Side-chain swaps in a minibinder against leucine-rich repeat-containing protein 51

The target was leucine-rich repeat-containing protein 51 from Schistosomatidae: MTELADKKSDDESFGIFQPLDYSFLNIKNLSDLPVCSPRIIPSINSVIKKDINGKWISQTLKINNNQIEDISTLPIVVYELLGDTSNLTWLDLSCNNIPSIPNSFSSLKHLKIIYMHGNKIATFQEVIKLRQLPKLTKLTLHGNPIEKEKGYFHTVLSILPNLVTLDFTGISRADKQTAALIRRPGQNKH

The starting design was a 64-residue minibinder: MSEKNKKLLEAYEEFVKKRFKKNPEKGELFKERISEILSEDLDQFDSVDQFKSYLESEKDFLER

Folding the sequences together gives this model.
């Protein structure tokens, strides 16, 4: 036990903090997060901490493996948890019951990584809403109904040409070239 | 234990062995991070592929 505690990471000295982890808590409503206790993983050399204002210090929010359907209030909840939505760069919403991506996501402008796999996203209209995230480079959408759509992979890339990774798969130059030939339904031509 | 859950645990052990072969110290940290979830309800995972996606996301967090 003592030896395991001595294996702590120095991530905090480099400005990288532990994830704020609400995974596997049977949560149905985002409004419950501020009154829930996040998970503590004893093997981590640092425990997630709060600042002087009582806000969690992290760049990562894990809400995976719950029963959430409605994420329209996520920016409000992020503000309540972190005090500043600009701190959030990595969001794990995987394995919930989410059918739609709200336009309010546009306020989470610093997101670089979103995991949405294992949800209920069915149409490319939902993916279009992610165009408002200028820093987004990694996305997952596999295990959603949308994955069954013809041309799924390259259509997502045509909507979000700045992705580096989709569904844990690195995006090649050939993938980008193929995606550039696709015209997205209902989109402005650019 | 269910047949699905036996396959999930086999996939877990293969994932750790293969993906942390060159970095066994991180493999041990990964196992410590996952052990709480493995002791809970694995029935939340519909398939081996879904569980592997969860393991991929957790490896990404560990290696960030």
């Amino acid at each position: 036990m003592t030896e395991l505690a001595d294996k702590k990471s120095d991530d905090e000295s480099f400005g990288i903090f532990q994830p704020l982890d609400y995974s596997f808590l049977n949560i149905k409503n985002l409004s419950d997060l501020p009154v829930c206790s996040p998970r503590i993983i004893p093997s981590i050399n640092s425990v997630i901490k709060k600042d002087i204002n009582g806000k969690w210090i992290s760049q990562t929010l894990k809400i995976n493996n719950n029963q959430i359907e409605d994420i329209s209030t996520l920016p409000i909840v992020v503000y309540e948890l972190l005090g500043d939505t600009s701190n959030l760069t990595w969001l794990d919403l995987s394995c919930n019951n989410i059918p739609s991506i709200p336009n309010s996501f546009s306020s989470l402008k610093h997101l670089k990584i979103i995991y949405m796999h294992g949800n209920k996203i069915a149409t490319f209209q939902e993916v279009i809403k992610l165009r408002q995230l200028p820093k987004l480079t990694k996305l997952t959408l596999h295990g959603n109904p949308i994955e069954k759509e013809k041309g799924y992979f390259h259509t997502v890339l045509s909507i979000l040409p700045n992705l580096v990774t989709l569904d844990f798969t690195g995006i090649s130059r050939a993938d980008k070239q193929t995606a550039a030939l696709i015209r997205r339904p209902g989109q402005n031509k650019h | 234990m269910s047949e699905k859950n036996k396959k999930l645990l086999e996939a877990y052990e293969e994932f750790v062995k293969k993906r942390f072969k060159k970095n066994p110290e991180k493999g041990e940290l990964f196992k410590e991070r996952i052990s709480e979830i493995l002791s809970e309800d694995l029935d939340q995972f519909d398939s081996v592929d879904q569980f592997k996606s969860y393991l991929e996301s957790e490896k990404d967090f560990l290696e960030r």

All structures and binding effects described here were predicted by computation, and none was measured.

In trial 1, swapping glutamate 32 to glutamine in the binder's second helix and glutamate 58 to alanine in its third was a large predicted loss for binding. Glu32 had rested against target Ser43, Glu58 had formed a salt bridge with target Lys62, and the variant could not be placed reliably. The missing charge pair was a plausible cause, although neither swap was tested alone.

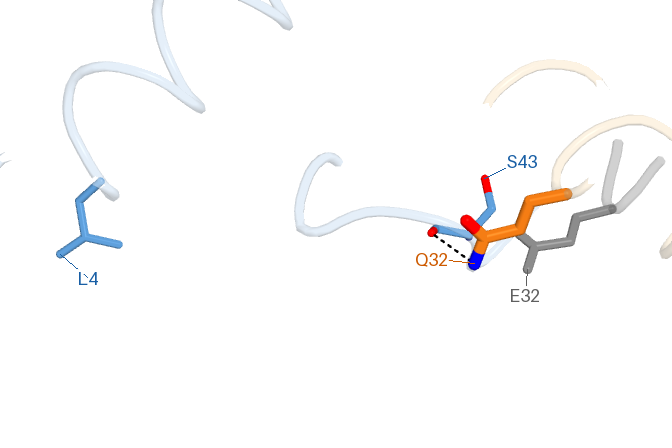
Glutamate 32 to glutamine, with the old side chain in gray, the new one in orange, and target Leu4 and Ser43 in blue. Only one of the repeated predictions is pictured each time, with dashes for its possible hydrogen bonds; the description keeps to bonds found in a majority of the models.

Trial 2, leucine 29 to tyrosine in the second helix, left predicted binding about as it was. Leucine had made no consistent target contact, whereas tyrosine reached target Phe14 and Ile44 and hydrogen-bonded to target Gln18. The added contacts brought no evident advantage, and leucine stayed.

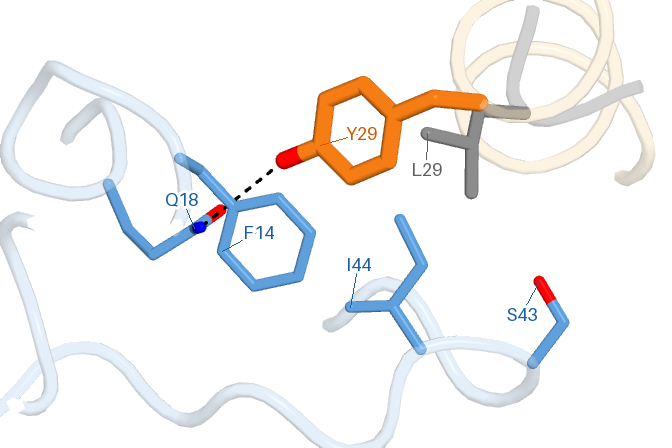
Leucine 29 to tyrosine, with target Phe14, Gln18, Ser43 and Ile44.

When arginine 64 to histidine was engineered into the binder's terminal loop in trial 3, the modelled target found an essentially unchanged partner. Arginine had lain against target Ile16, Pro19 and Trp90 and hydrogen-bonded to the backbone of target Phe17. Histidine touched only Phe17 and Trp90, where ring packing may have compensated. The swap was not kept.

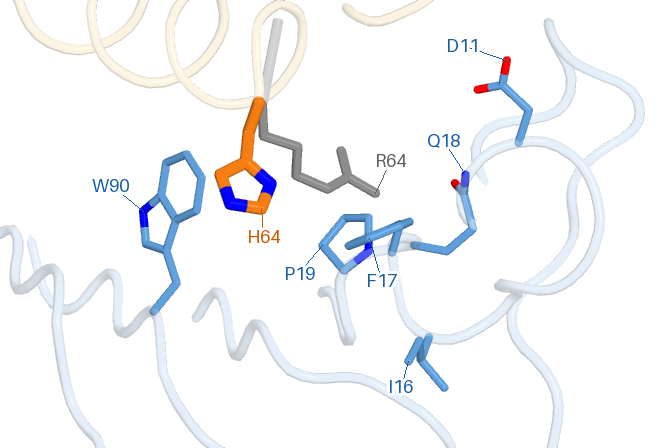
Arginine 64 to histidine, with target Ile16, Phe17, Pro19 and Trp90.

Once phenylalanine 61 to leucine was introduced into the third helix in trial 4, the design became a tighter predicted binder. Both side chains met target Thr60, Lys62 and Trp90, but leucine exchanged target Asp92 and Tyr115 for Pro19, while binder Arg64 gained a hydrogen bond to Thr60. The smaller hydrophobic group perhaps fitted without crowding the charged Asp92. This variant became the parent sequence, on which further swaps were made.

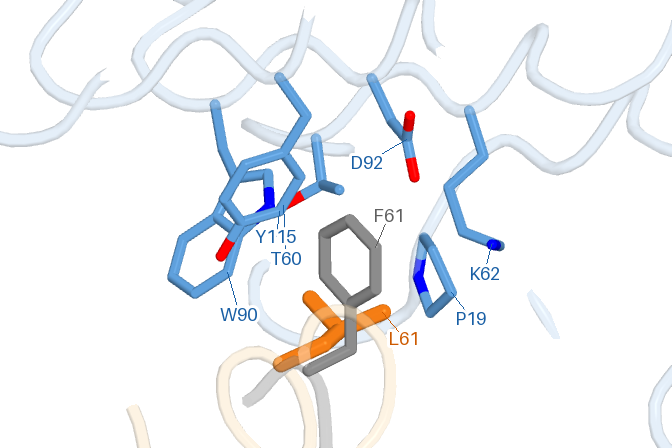
Phenylalanine 61 to leucine, with target Pro19, Thr60, Lys62, Trp90, Asp92 and Tyr115.

Introduced together in trial 5, leucine 61 to arginine and arginine 64 to methionine were a severe setback for computed binding. Position 61 lost target Thr60 and Lys62, and position 64 lost its hydrogen bonds, retaining only target Trp90. A new salt bridge between binder Asp60 and target Lys138 did not compensate. Positive charge near Lys62, methionine's inability to donate side-chain hydrogen bonds, or both may have been responsible.

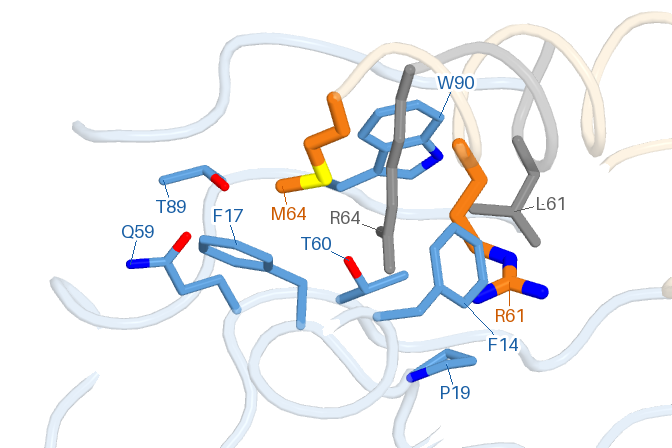
Leucine 61 to arginine and arginine 64 to methionine, with target Phe17, Pro19, Thr60 and Trp90.

In trial 6, the expected effect on affinity of serine 53 to leucine and serine 57 to tyrosine, both in the third helix, was strongly detrimental. Ser53 had touched target His117 and hydrogen-bonded to His142, while Ser57 lay against target Tyr115 and Phe168. No dependable complex emerged, suggesting that this helix face had little room for bulk.

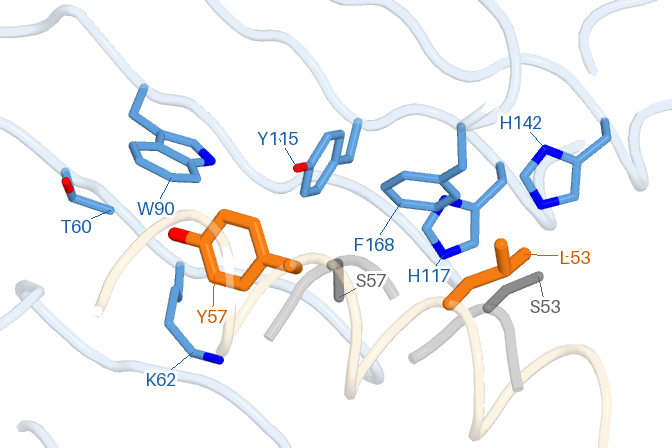
Serine 53 to leucine and serine 57 to tyrosine, with target Tyr115, His117, His142 and Phe168.

In trial 7, isoleucine 37 to methionine in the second helix and aspartate 60 to tyrosine in the third amounted to a heavy predicted loss. Methionine preserved the contact with target Phe24. Tyrosine stayed against target Trp90 but hydrogen-bonded to target Lys138 instead of Tyr115. Either that exchange or methionine's greater flexibility could have carried the cost.

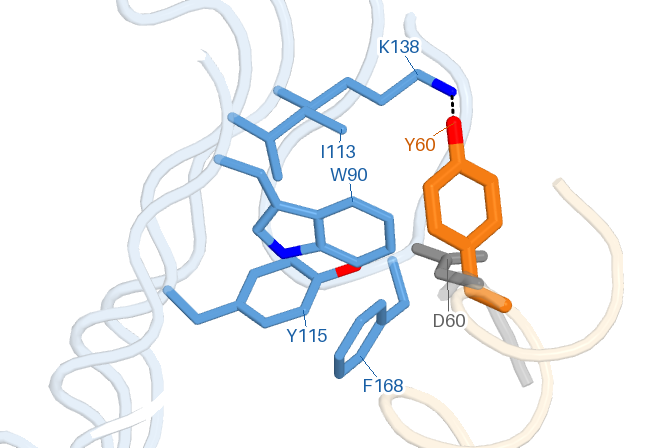
Aspartate 60 to tyrosine, with target Trp90, Tyr115 and Lys138.

Trial 8, serine 53 to glutamate with tyrosine 54 to proline, greatly weakened modelled binding. The swaps replaced the serine bonded to target His142 and a ring lying on target Phe24, and the variant's placement was uncertain. Proline, which lacks a backbone amide hydrogen, may also have disrupted the third helix.

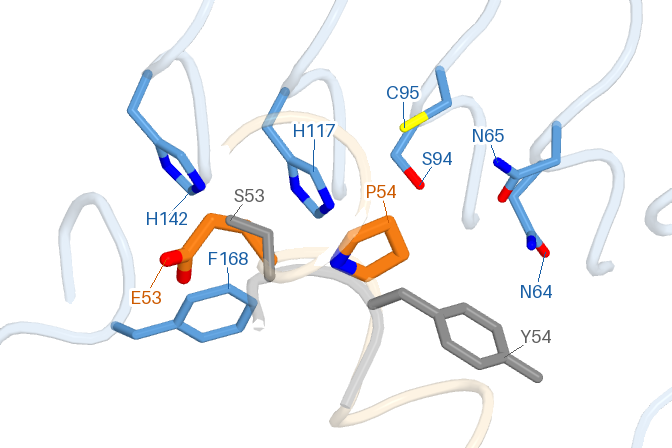
Serine 53 to glutamate and tyrosine 54 to proline, with target Asn64, Cys95, His117 and His142.

With glutamate 36 to tryptophan engineered into the second helix in trial 9, the target was predicted to find a far looser partner. Glu36 had formed a salt bridge with target Arg39, and the variant had no convincing bound arrangement. This single swap showed the position's sensitivity, although it did not separate lost charge from added bulk.

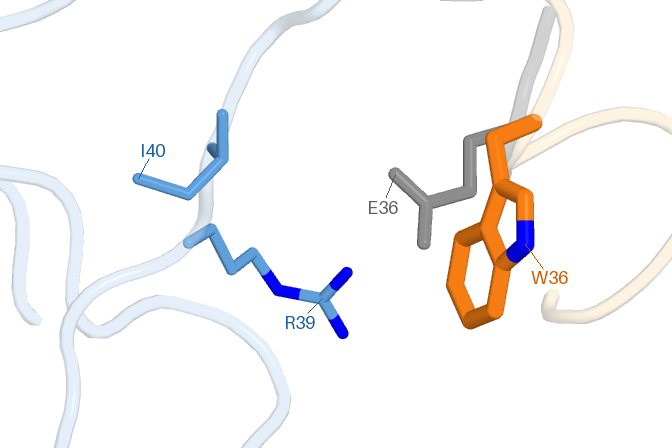
Glutamate 36 to tryptophan, overlaid on the parent's pose, with target Arg39 and Ile40.

Once glutamate 32 to lysine and glutamate 56 to lysine were introduced in trial 10, the design bound more tightly in the prediction. Position 32 still touched target Ser43, and position 56, in the third helix, still touched target Phe168. Binder Arg64 gained target Ile16 but lost its hydrogen bond to target Thr60. These contacts did not explain the gain, which may have reflected the change in overall charge. Both lysines entered the parent sequence.

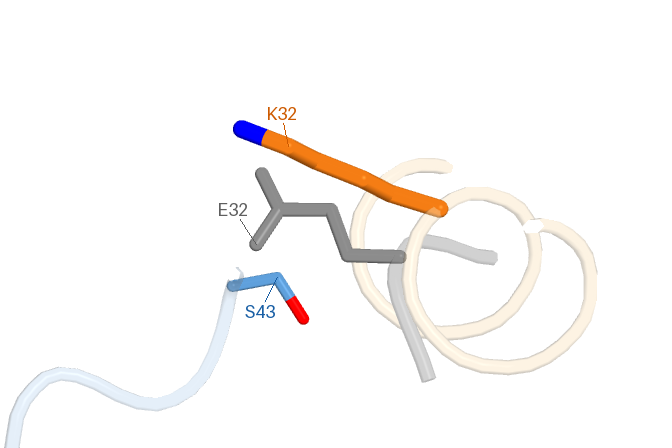
Glutamate 32 to lysine, with target Ser43.

Introduced into the second helix in trial 11, glutamate 36 to histidine and glutamine 44 to tryptophan were a major predicted setback. In this parent, Glu36 had touched target Ile41 and hydrogen-bonded to target Ser43, while Gln44 lay on target Phe24. The variant could not be positioned with confidence. Losing the glutamate may again have mattered, but so may the bulky tryptophan.

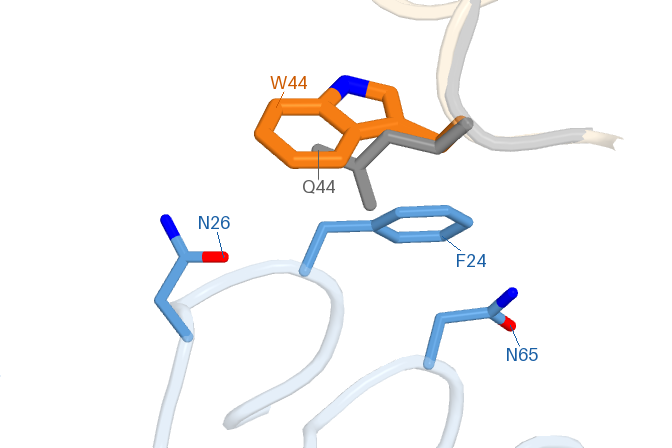
Glutamine 44 to tryptophan, overlaid on the parent's pose, with target Phe24, Asn26 and Asn65.

In trial 12, the computed effect on affinity of leucine 29 to glutamate was sharply detrimental. Neither residue held a steady contact with the target, yet the binder shifted. Direct contacts offered no explanation; leucine, like the tolerated tyrosine, may have supported the binder's own fold in a way a charged residue could not.

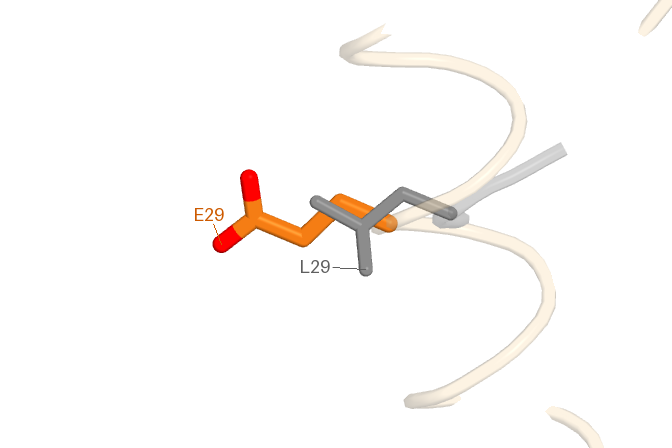
Leucine 29 to glutamate, with no target residue near enough to be drawn.

In trial 13, aspartate 41 to valine and glutamine 44 to tryptophan, both in the second helix, were a large loss for predicted binding. Both new residues met target Phe24, which Asp41 had only grazed. However, the binder moved, its Ile37 left Phe24, and its Arg64 hydrogen-bonded to target Thr60 instead of the Phe17 backbone. Crowding by tryptophan was a possible cause, though that swap was never isolated.

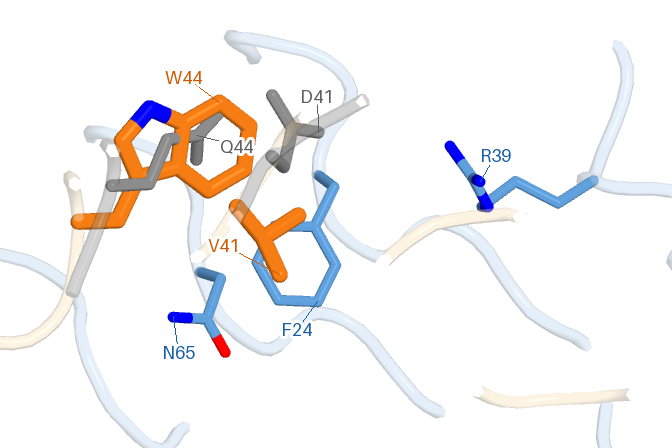
Aspartate 41 to valine and glutamine 44 to tryptophan, with target Phe24, Arg39 and Asn65.

Trial 14, serine 53 to alanine with glutamate 58 to tryptophan, markedly weakened expected binding. Alanine lacked the hydroxyl to bond with target His142, and tryptophan lacked the charge to pair with target Lys62. No trustworthy complex was obtained, and either loss might have sufficed.

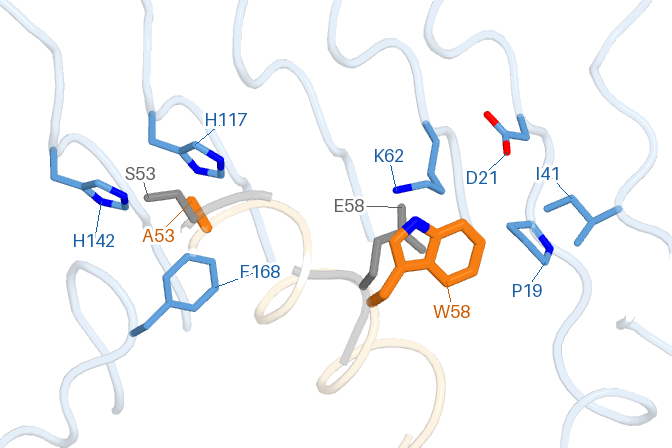
Serine 53 to alanine and glutamate 58 to tryptophan, with target Lys62, His117 and His142.

When arginine 33 to histidine and glutamate 58 to arginine were built in for trial 15, the modelled target met a much looser partner. Arg33, in the second helix, had rested on target Ile44, and Glu58 had paired with target Lys62. The binding geometry was unresolved, but reversing the charge at position 58 plausibly turned attraction into repulsion.

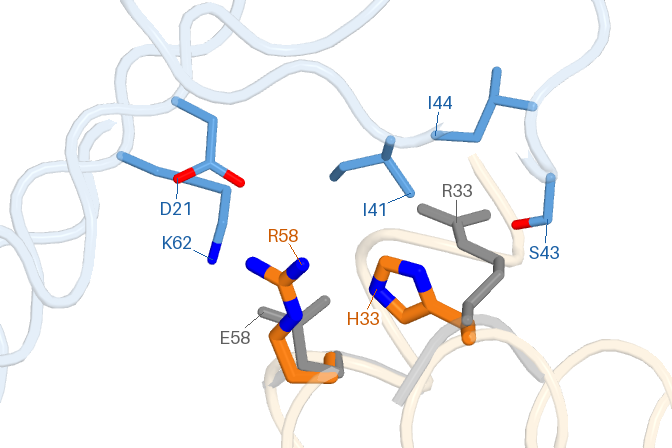
Arginine 33 to histidine and glutamate 58 to arginine, overlaid on the parent's pose, with target Asp21, Ile44 and Lys62.

Once serine 35 to alanine and aspartate 41 to histidine were introduced in trial 16, the design became a far tighter predicted binder. Histidine settled against target Phe24, which aspartate had merely brushed. Position 35 had no consistent target contact before or after, although alanine may have stabilized the second helix. The contributions were not separated, and both swaps joined the parent sequence.

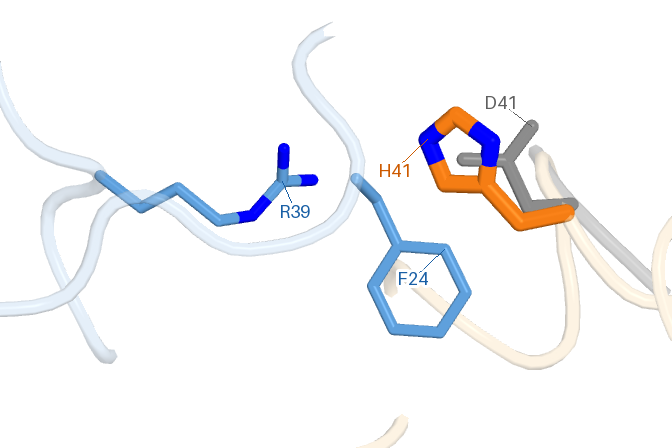
Aspartate 41 to histidine, with target Phe24 and Arg39.

Introduced in trial 17, histidine 41 to asparagine was a roughly neutral change for predicted binding. Asparagine also lay against target Phe24, and binder Ile37 gained a contact with target Arg39. The histidine ring therefore seemed unnecessary for the preceding gain, though the parent sequence retained it.

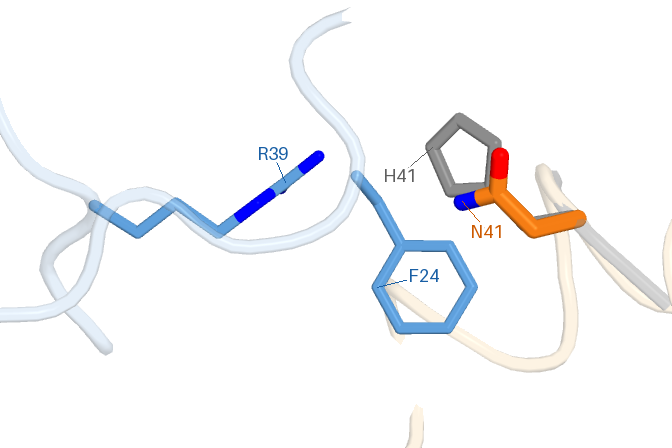
Histidine 41 to asparagine, with target Phe24 and Arg39.

In trial 18, histidine 41 to lysine with leucine 61 to isoleucine had essentially no expected effect on affinity. Lysine kept target Phe24 but approached the similarly charged target Arg39. Isoleucine kept target Pro19, Lys62 and Trp90 while losing Thr60, and binder Glu58 came near the acidic target Asp92. These changes appeared tolerable together, but neither swap was adopted.

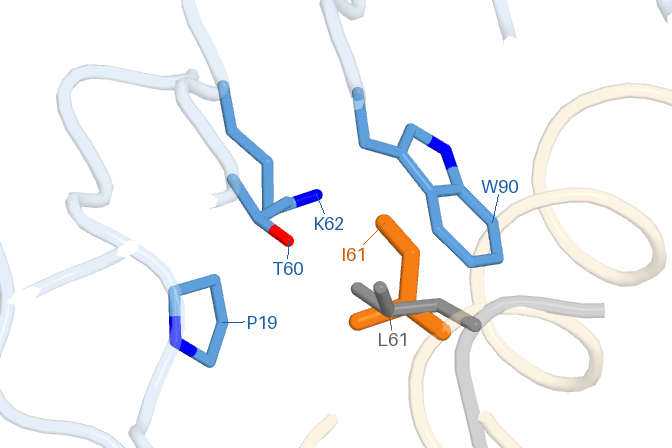
Leucine 61 to isoleucine, with target Pro19, Thr60, Lys62 and Trp90.

The best design overall came from trial 16 and carried Lys32, Ala35, His41, Lys56 and Leu61. It had a confidently modelled interface and was predicted to bind far better than the starting design. Its sequence was: MSEKNKKLLEAYEEFVKKRFKKNPEKGELFKKRIAEILSEHLDQFDSVDQFKSYLKSEKDLLER

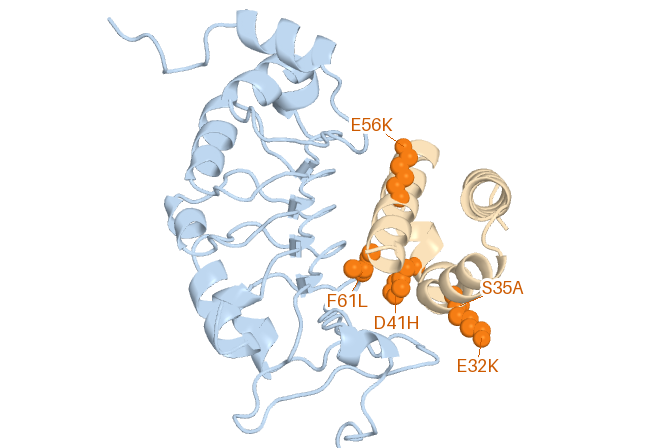
The final complex, with the target in pale blue, the binder in pale orange, and side chains that differ from the start as orange spheres.

The predictions favored a binder that surrounded target Phe24 with Ile37, Gln44, Phe45, Tyr54 and a residue such as histidine or asparagine at position 41. They also favored a medium-sized aliphatic side chain at position 61, against target Pro19, Lys62 and Trp90. Polar contacts framed this packing: binder Glu36 and Glu58 paired with target Arg39 and Lys62, and binder Ser53, Asp60 and Arg64 hydrogen-bonded to target His142, Tyr115 and the Phe17 backbone, respectively, although histidine also served at position 64. The lysines at 32 and 56 were supported only as a pair, as was Ala35 alongside the swap at 41.

The predictions disfavored tryptophan at binder position 36 and glutamate at 29. On the less certain evidence of paired swaps, they also argued for keeping an acid at 58 and small serines at 53 and 57, and for avoiding tryptophan at 44, proline within the third helix, tyrosine at 60 and arginine at 61.